# Substitutions in a nanobody modelled against a Klebsiella aerogenes protein

The target was an inner membrane protein from Klebsiella aerogenes, possibly represented here by a single domain. The site comprised helical surface and an adjoining loop, with a mixture of hydrophobic, acidic and glutamine side chains.

Target sequence: MPTTMEIRTLLSACAINSAEWMPLLNKVLGDEQREVRDSAIFLLQALQQKAQGWLTEDDLRLLLEGQRDIARIRANNQSIARQAQLQSTLLRLFDITLLALAGRL

Starting nanobody: QVQLVESGGGLVQPGGSLRLSCAASGFTISNYAFAWFRQAPGKEREGVSWLTAISGRATYVDSVKDRFTISRHNANNTVYLQMNMLKPEDTAIYYCAAARLPFGIRPGQPPYYWGQGTQVTVSS

Modelled complex:
Amino acid sequence: MPTTMEIRTLLSACAINSAEWMPLLNKVLGDEQREVRDSAIFLLQALQQKAQGWLTEDDLRLLLEGQRDIARIRANNQSIARQAQLQSTLLRLFDITLLALAGRL
Amino acid sequence: QVQLVESGGGLVQPGGSLRLSCAASGFTISNYAFAWFRQAPGKEREGVSWLTAISGRATYVDSVKDRFTISRHNANNTVYLQMNMLKPEDTAIYYCAAARLPFGIRPGQPPYYWGQGTQVTVSS
């Protein structure tokens, strides 16, 4: 698991400059919901692989769009309010990441 | 389990060519990107070329662009690095590496696999 400083360096390398990003990540990682936490870890690993040259920008966008779609479905189908909020928080995290990659922040 | 074995290194004169092979076993090709790294004596290991995940694009550092070609041959599960117009500064141990797609990473599974390396020496 990368440190906070390593994550900030990664975000800078990927041109993700939303003040909202780190608080959303911390909320998702701080909860026991395994599916939500695993999706956030996926996001970090995908950004890391992009920064290291293993993925093109188009590869990264494709992976993240898929995960955003999954998060949206899970948020809409979740009957437990706290877990639905966590899925929506994850959804927001993917949304702002994709907006930043498209240059729309 | 995933195993990468490099071969094809050796001694070659400047201007010569070598083709490195990275034979892969124990993996699902669609879940991996591939790269060649090199490490010269006294220097840090550096990436040289990548075959990216999903799209399969070949990318190169500027110092080897137009001289090196990375490729994959699916029938024999092997990744190649064709090295042309070799220079003394290309002398290094060359390592093949594979990276798992984030979808496939589970607790206890490494995100990267490395070969043991093959020596390339370019000298008169």

All structures were predicted, and every statement about binding rests on computed assessments of their interfaces, not on measurement. Numbering runs sequentially along each chain and follows no antibody scheme. Residues belong to the binder unless marked as the target's.

In the starting model, Ala33, Ala35, Phe37, Trp50, Ala97, Ala99 and Tyr112 surrounded target Trp54. CDR2 lay by target Asp59, and CDR3 reached across the helix bearing target Phe42, Gln45 and Gln49. Each design was made from, and compared with, the best design so far, and its substitutions were carried forward only if it improved on it.

## F34M and T52S

Phe34 in CDR1 grazed target Trp54, while Thr52 in CDR2 packed against target Trp54, Leu55 and Thr56. In the prediction, F34M with T52S seemed to hurt binding badly. No reliable pose emerged. Position 34 normally faces a nanobody's core, so methionine may have altered the support for CDR1, but the two effects could not be separated.

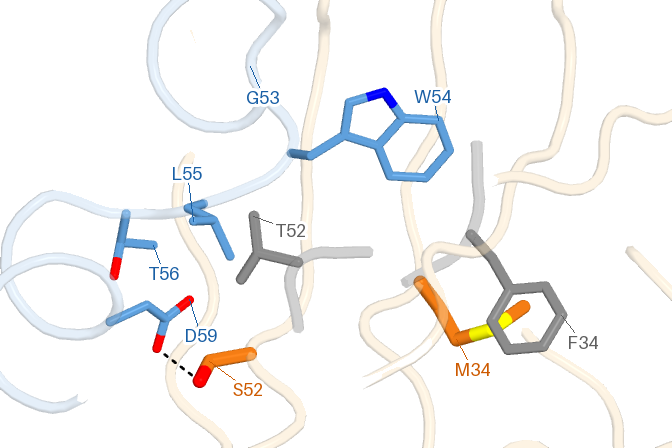
T52S and F34M near target Trp54, Leu55, Thr56 and Asp59, with old side chains gray, new ones orange and target residues blue. Each close-up shows one of several predicted models, with close polar atoms joined by dashes; the description keeps to bonds found in a majority of the models.

## I54V and I105Y

Ile54 in CDR2 rested against target Asp59 and Leu63, and Ile105 in CDR3 just reached target Gln45. The I54V and I105Y variant was predicted to reduce affinity greatly. The binder could not be placed with confidence. Valine may have been too short for target Leu63, or tyrosine too bulky for its place in the loop.

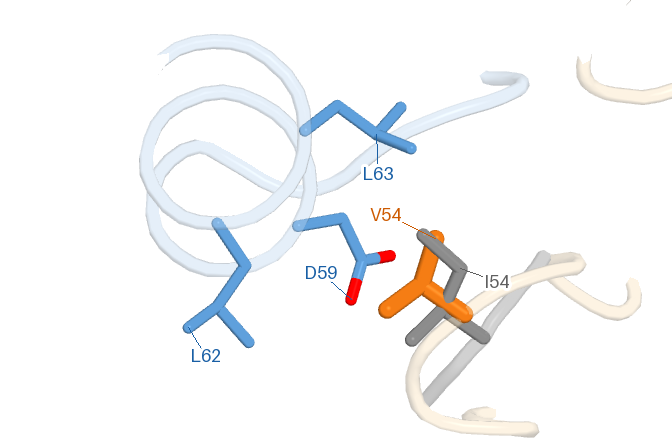
I54V beside target Asp59, Leu62 and Leu63.

## A97S and P102S

Both positions lay in CDR3, where Ala97 packed against target Trp54 and Pro102 against target Phe42, Gln45, Ala46 and Gln49. For A97S with P102S, the computed verdict was neutral, and neither was kept. Ser97 only brushed target Trp54, and Ser102 only target Gln49. Small polar residues were evidently tolerated, although the contacts did not explain why the lost packing cost so little.

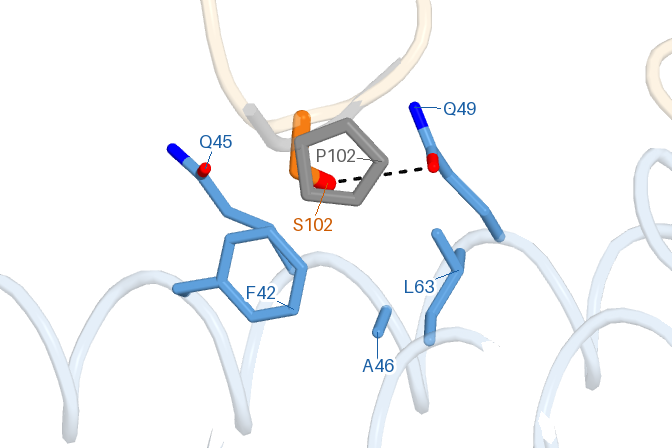
P102S beside target Phe42, Gln45, Ala46, Gln49 and Leu63.

## T52Q and A53H

Thr52 lay against the target loop from Trp54 to Thr56, and its CDR2 neighbour Ala53 had slight contact with target Trp54. With T52Q and A53H, predicted affinity was severely compromised. The model gave no dependable complex. Both replacements were larger and may have crowded a closely fitting part of the interface.

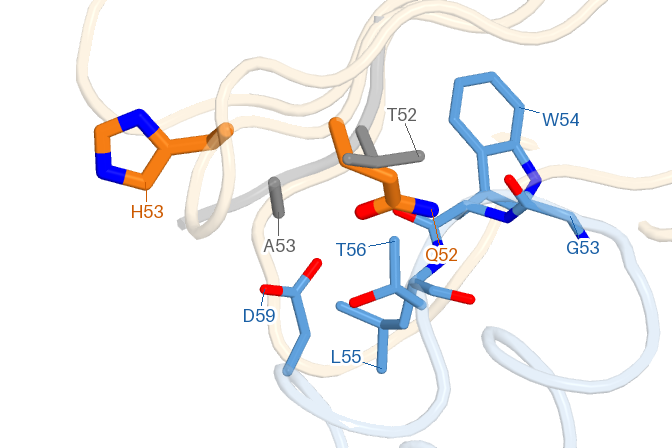
T52Q and A53H, laid onto the earlier pose, near target Trp54, Leu55, Thr56 and Asp59.

## A97N and Y112P

Ala97 and Tyr112, at opposite ends of CDR3, both packed against target Trp54, and Tyr112 also hydrogen-bonded to target Gln52. With A97N and Y112P, the binder was predicted to be far looser than the best design so far. Its position became uncertain. Asparagine may have been too large beside the indole ring, while proline removed an aromatic side chain and could have distorted the loop's base.

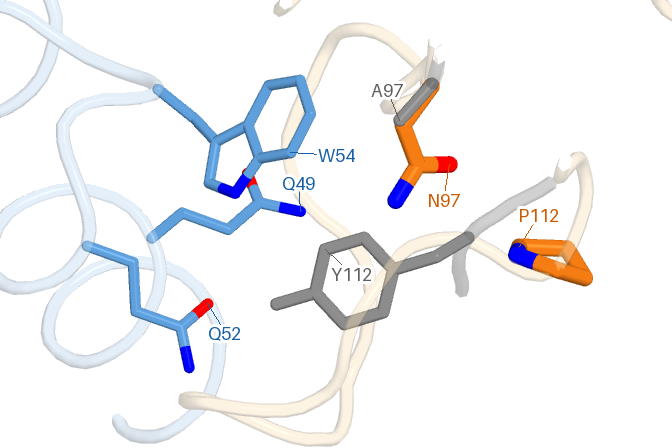
Y112P and A97N, laid onto the earlier pose, near target Gln49, Gln52 and Trp54.

## F103Y and I105L

Phe103 in CDR3 packed against target Phe42 and Leu63, whereas Ile105 made only marginal contact with target Gln45. F103Y with I105L seemed not to matter for predicted binding, and the starting design was retained. Tyr103 and Leu105 reproduced the old contacts, presumably because one kept the aromatic ring and the other a hydrophobic side chain of equal size.

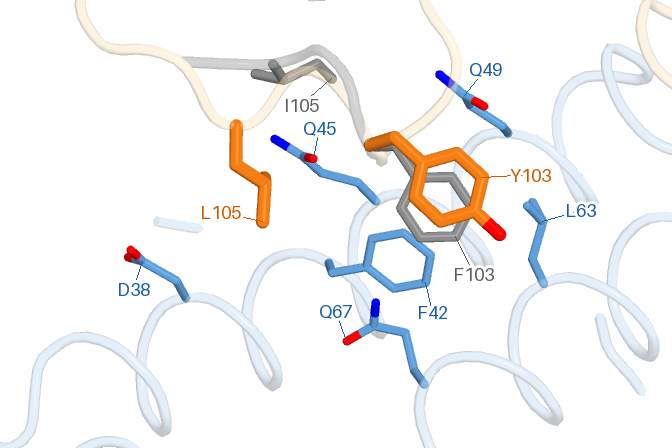
F103Y and I105L near target Asp38, Phe42, Gln45 and Leu63.

## I54Q and P102L

Ile54 covered target Asp59 and Leu63, and Pro102 sat against the target helix between Phe42 and Gln49. In the modelled complex, I54Q with P102L was a strongly affinity-reducing change. No convincing pose was found. Glutamine would offer target Leu63 a more polar partner, and leucine may have needed more room than the compact proline ring.

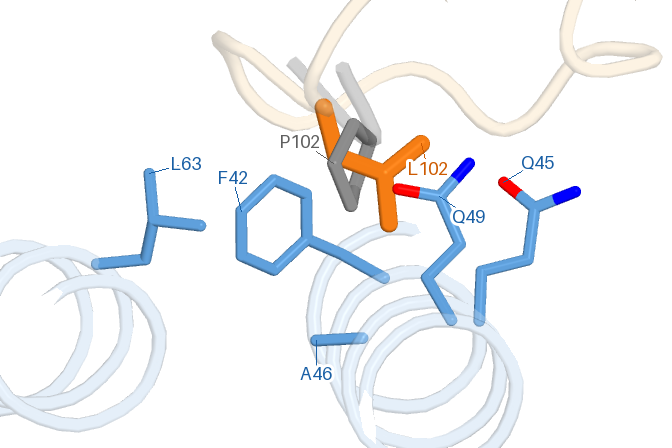
P102L beside target Phe42, Gln45, Ala46, Gln49 and Leu63.

## A99Y and I105S

Ala99 in CDR3 formed part of the lining around target Trp54, and Ile105 skimmed target Gln45. The predicted verdict on A99Y with I105S was very unfavorable. The binding mode was unresolved. A rigid tyrosine ring may have competed with the target's indole for space, though the loss of hydrophobic bulk at 105 could also have contributed.

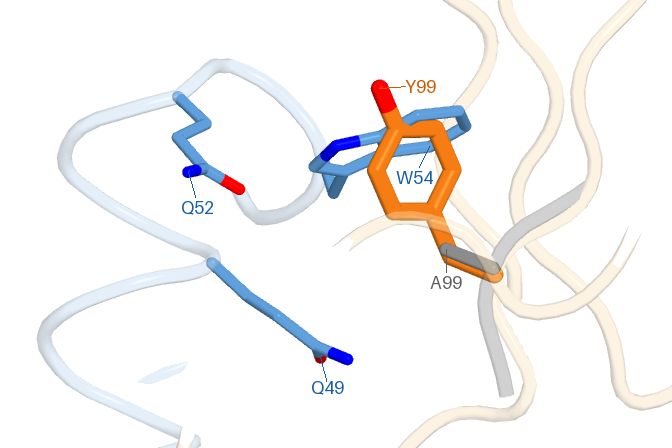
A99Y, laid onto the earlier pose, near target Gln49, Gln52 and Trp54.

## A99Q and F103Y

Ala99 contacted target Trp54, and Phe103 lay on target Phe42 and Leu63. With A99Q and F103Y, predicted affinity was improved, and this became the best design so far.

Gln99 packed against target Gln49 as well as Trp54. Tyr103 now lay against target Gln45, to which its backbone and that of Gly104 formed hydrogen bonds. Ile105 gained packing with target Arg37 and a backbone hydrogen bond to target Asp38, while Trp50 and Tyr112 lost their bonds to target Gln52. Flexible glutamine may have bridged the target's loop and helix, letting CDR3 settle differently. F103Y had been neutral alongside I105L, which hinted at a role for Gln99 without isolating it.

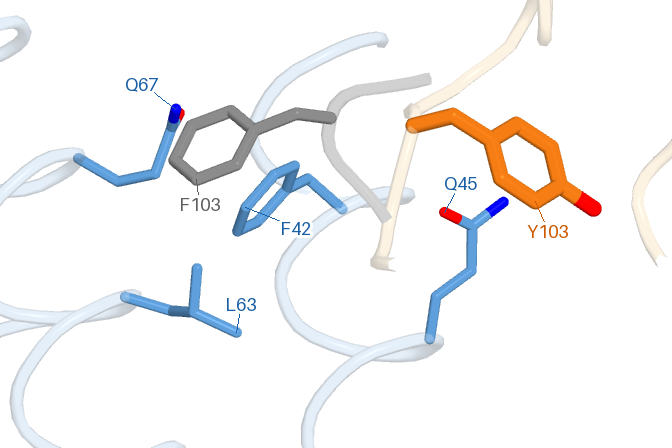
F103Y near target Phe42, Gln45, Leu63 and Gln67.

## Y103I and G104P

Tyr103 and Gly104 both hydrogen-bonded to target Gln45 through their backbones, and Tyr103 also packed against it. Y103I with G104P was expected to bind far more loosely than the best design so far. Ile103 only grazed target Phe42 and Gln45, Pro104 had no persistent contact, and Ile105 lost its hold on target Arg37 and Asp38. Proline lacks an amide hydrogen and, like branched isoleucine, restricts the backbone, so the pair probably disrupted this turn.

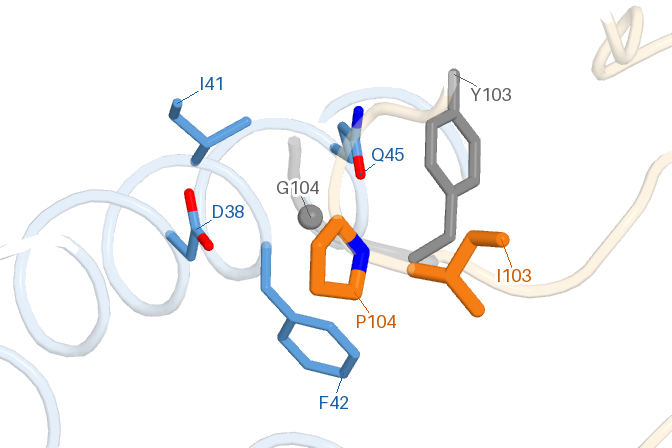
Y103I and G104P near target Asp38, Ile41, Phe42 and Gln45.

## R100T and P102L

Arg100 in CDR3 made a backbone hydrogen bond to target Gln49, and Pro102 by now touched target Leu63 as well as the helix from Phe42 to Gln49. R100T with P102L appeared very harmful to predicted binding. No trustworthy complex was obtained. This second loss involving Leu102 suggested limited room there, although threonine might also have shifted the backbone at 100.

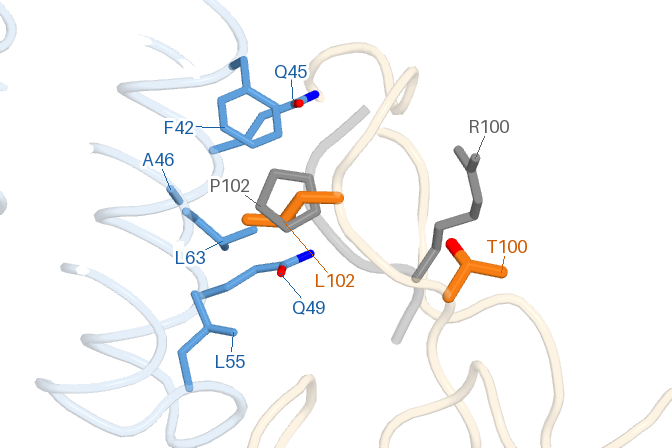
P102L and R100T near target Phe42, Gln45, Ala46, Gln49 and Leu63.

## P102V and Y103V

Pro102 nestled against the target helix, and Tyr103 packed against and bonded to target Gln45. The P102V and Y103V variant was computed to lower affinity sharply. Its pose could not be established. Consecutive β-branched residues favor an extended backbone, which may have been incompatible with the bend in CDR3.

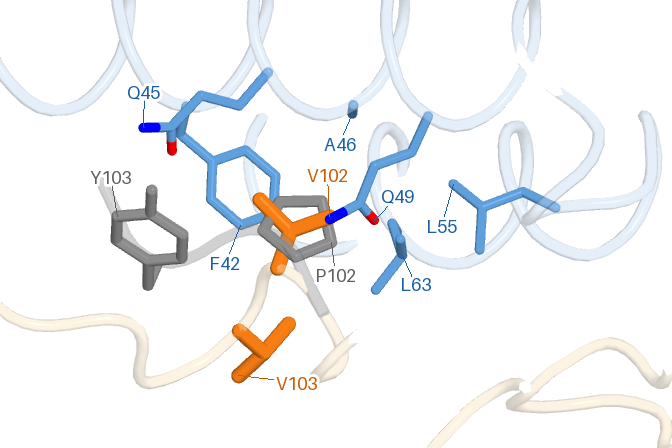
P102V and Y103V near target Phe42, Gln45, Ala46, Gln49 and Leu63.

## A33N and P102S

Ala33 in CDR1 packed against target Trp54, and Pro102 against the target helix and Leu63. For A33N with P102S, the modelled verdict was strongly unfavorable. No credible pose remained. Because Ser102 had been tolerated earlier, crowding of the indole by asparagine was a plausible cause, but the rearranged CDR3 might also have come to depend on proline.

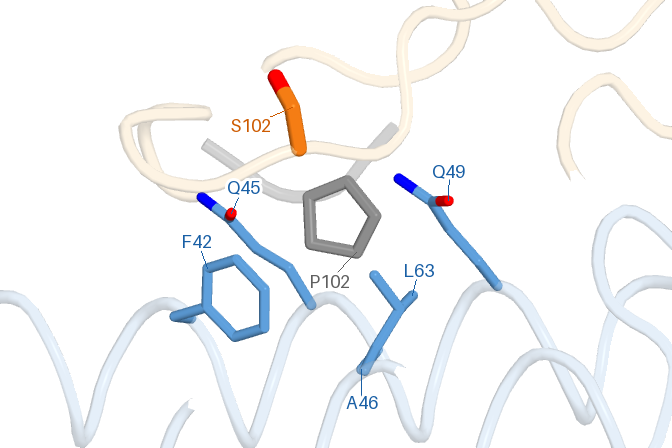
P102S, laid onto the earlier pose, beside target Phe42, Gln45, Ala46, Gln49 and Leu63.

## I54S and G104E

Ile54 packed against target Asp59 and Leu63, and the Gly104 backbone bonded to target Gln45. Under I54S and G104E, computed affinity was heavily compromised. The placement of the binder was unreliable. Serine offered little hydrophobic surface, while glutamate may have strained the turn or brought negative charge too near target Asp38.

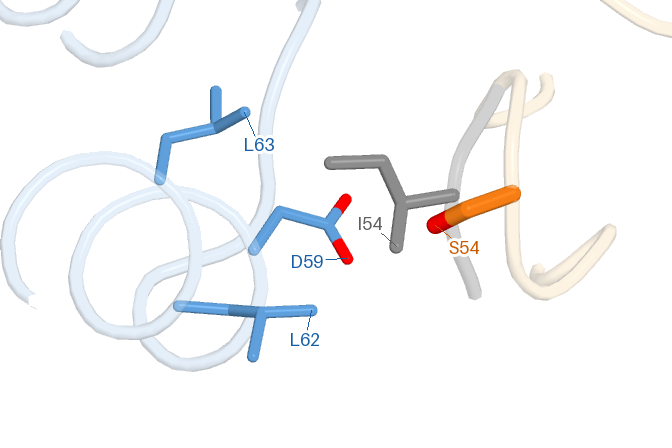
I54S, laid onto the earlier pose, beside target Asp59, Leu62 and Leu63.

## A33P and R106K

Ala33 bordered target Trp54, and Arg106 in CDR3 had only glancing contact with target Asp38. With A33P and R106K, the binder was predicted to be much looser than the best design so far. No well-defined complex formed. Lysine conserved the charge at a marginal contact, making distortion of CDR1 by proline the likelier, though unproven, explanation.

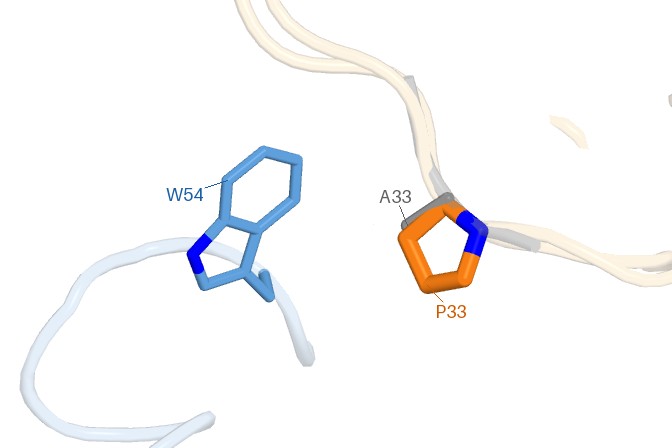
A33P, laid onto the earlier pose, beside target Trp54.

## A33V and Y103N

Ala33 presented its methyl group to target Trp54, and Tyr103 engaged target Gln45. A33V with Y103N seemed, in the model, to damage binding severely. The pose was again indeterminate. Even valine may have been too large at 33, or asparagine may have failed to replace the support given by the aromatic ring.

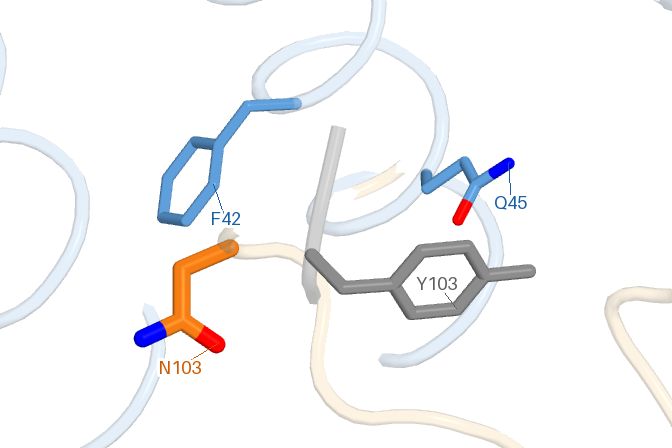
Y103N near target Phe42 and Gln45.

## T52S and Y112L

At this stage Thr52 packed against target Leu55 and hydrogen-bonded to target Asp59, while Tyr112 had no consistent target contact. The T52S and Y112L variant was predicted to enhance affinity greatly and became the best design so far.

Ser52 kept the bond to target Asp59, and Leu112 packed against target Trp54. The backbones of Arg106 and Gly108 gained hydrogen bonds to target Gln45, and Pro107 reached target Met1. Ser55 lost its backbone bond to target Asp59, and packing by Arg57 on target Thr56 and Tyr103 on target Gln45 disappeared. Leucine may have fitted the indole better and let CDR3 close around the helix, though neither substitution was tested alone. The earlier loss with T52S may therefore have reflected F34M or the different background.

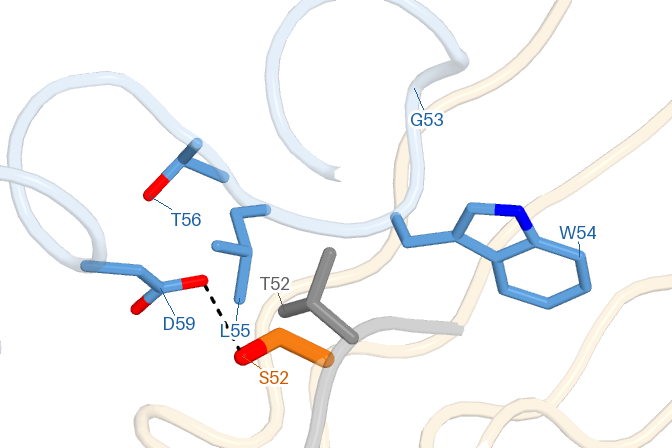
T52S near target Trp54, Leu55, Thr56 and Asp59.

## G104A and L112F

Gly104 bonded through its backbone to target Gln45, and Leu112 lay against target Trp54. The computed verdict on G104A with L112F was highly unfavorable, and both were discarded. Phe112 still packed against target Trp54, but Ala104 had no lasting contact. Arg106 and Gly108 lost their bonds to target Gln45, and Pro107 left target Met1. The turn may have required a conformation suited only to glycine, or the larger phenylalanine may have displaced the loop from its base.

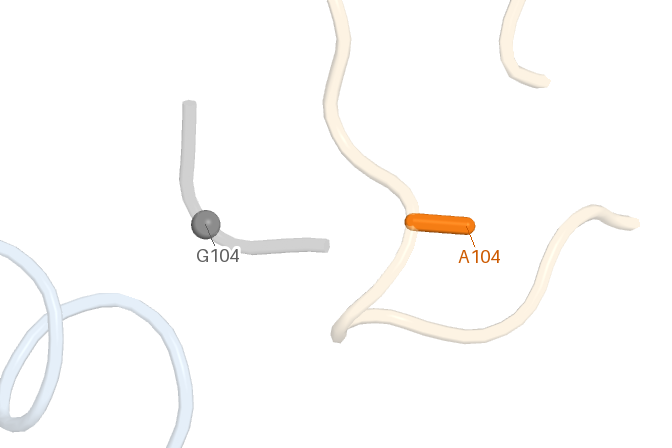
G104A, with the old binder laid onto the new pose and no target residue near enough to be drawn.

## What the predictions favored at this site

The best design overall carried T52S, A99Q, F103Y and Y112L. It had a confidently modelled interface and was predicted to bind far better than the starting nanobody.

Final sequence: QVQLVESGGGLVQPGGSLRLSCAASGFTISNYAFAWFRQAPGKEREGVSWLSAISGRATYVDSVKDRFTISRHNANNTVYLQMNMLKPEDTAIYYCAAQRLPYGIRPGQPPLYWGQGTQVTVSS

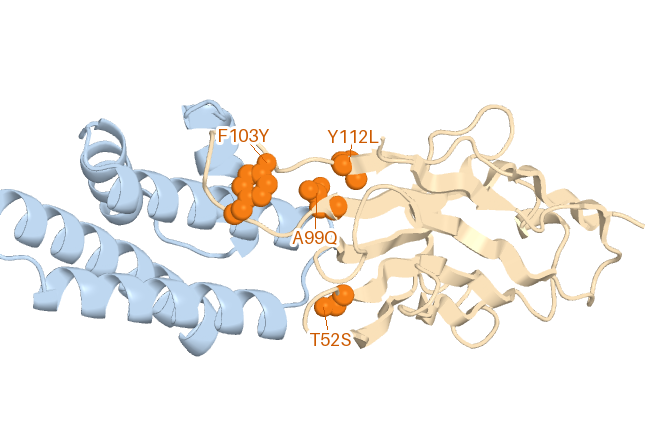
The whole final complex, with the target pale blue, the binder pale orange and side chains that differ from the start as orange spheres.

The predictions favored a close, largely hydrophobic pocket for target Trp54, built from small alanines at 33 and 35, aromatic Phe37 and Trp50, aliphatic Leu112 and flexible Gln99. In CDR2, they favored small hydroxyl residues at 52 and 55 to bond with target Asp59, and isoleucine at 54 to cover target Leu63.

Along the helix, they favored a CDR3 shaped to hydrogen-bond with target Gln45 through the backbones of Tyr103, Gly104, Arg106 and Gly108. The Arg100 backbone and Gln109 bonded to target Gln49, compact Pro102 packed against target Phe42 and its neighbours, and Pro107 covered target Met1 and Ile41.

Since substitutions always came in pairs, the cautions remained inferences. The predictions argued against enlarging Ala33, placing a bulky ring at 99, replacing Ile54 with a smaller or polar residue, putting leucine or valine at 102, removing the aromatic ring at 103, or adding a side chain at Gly104.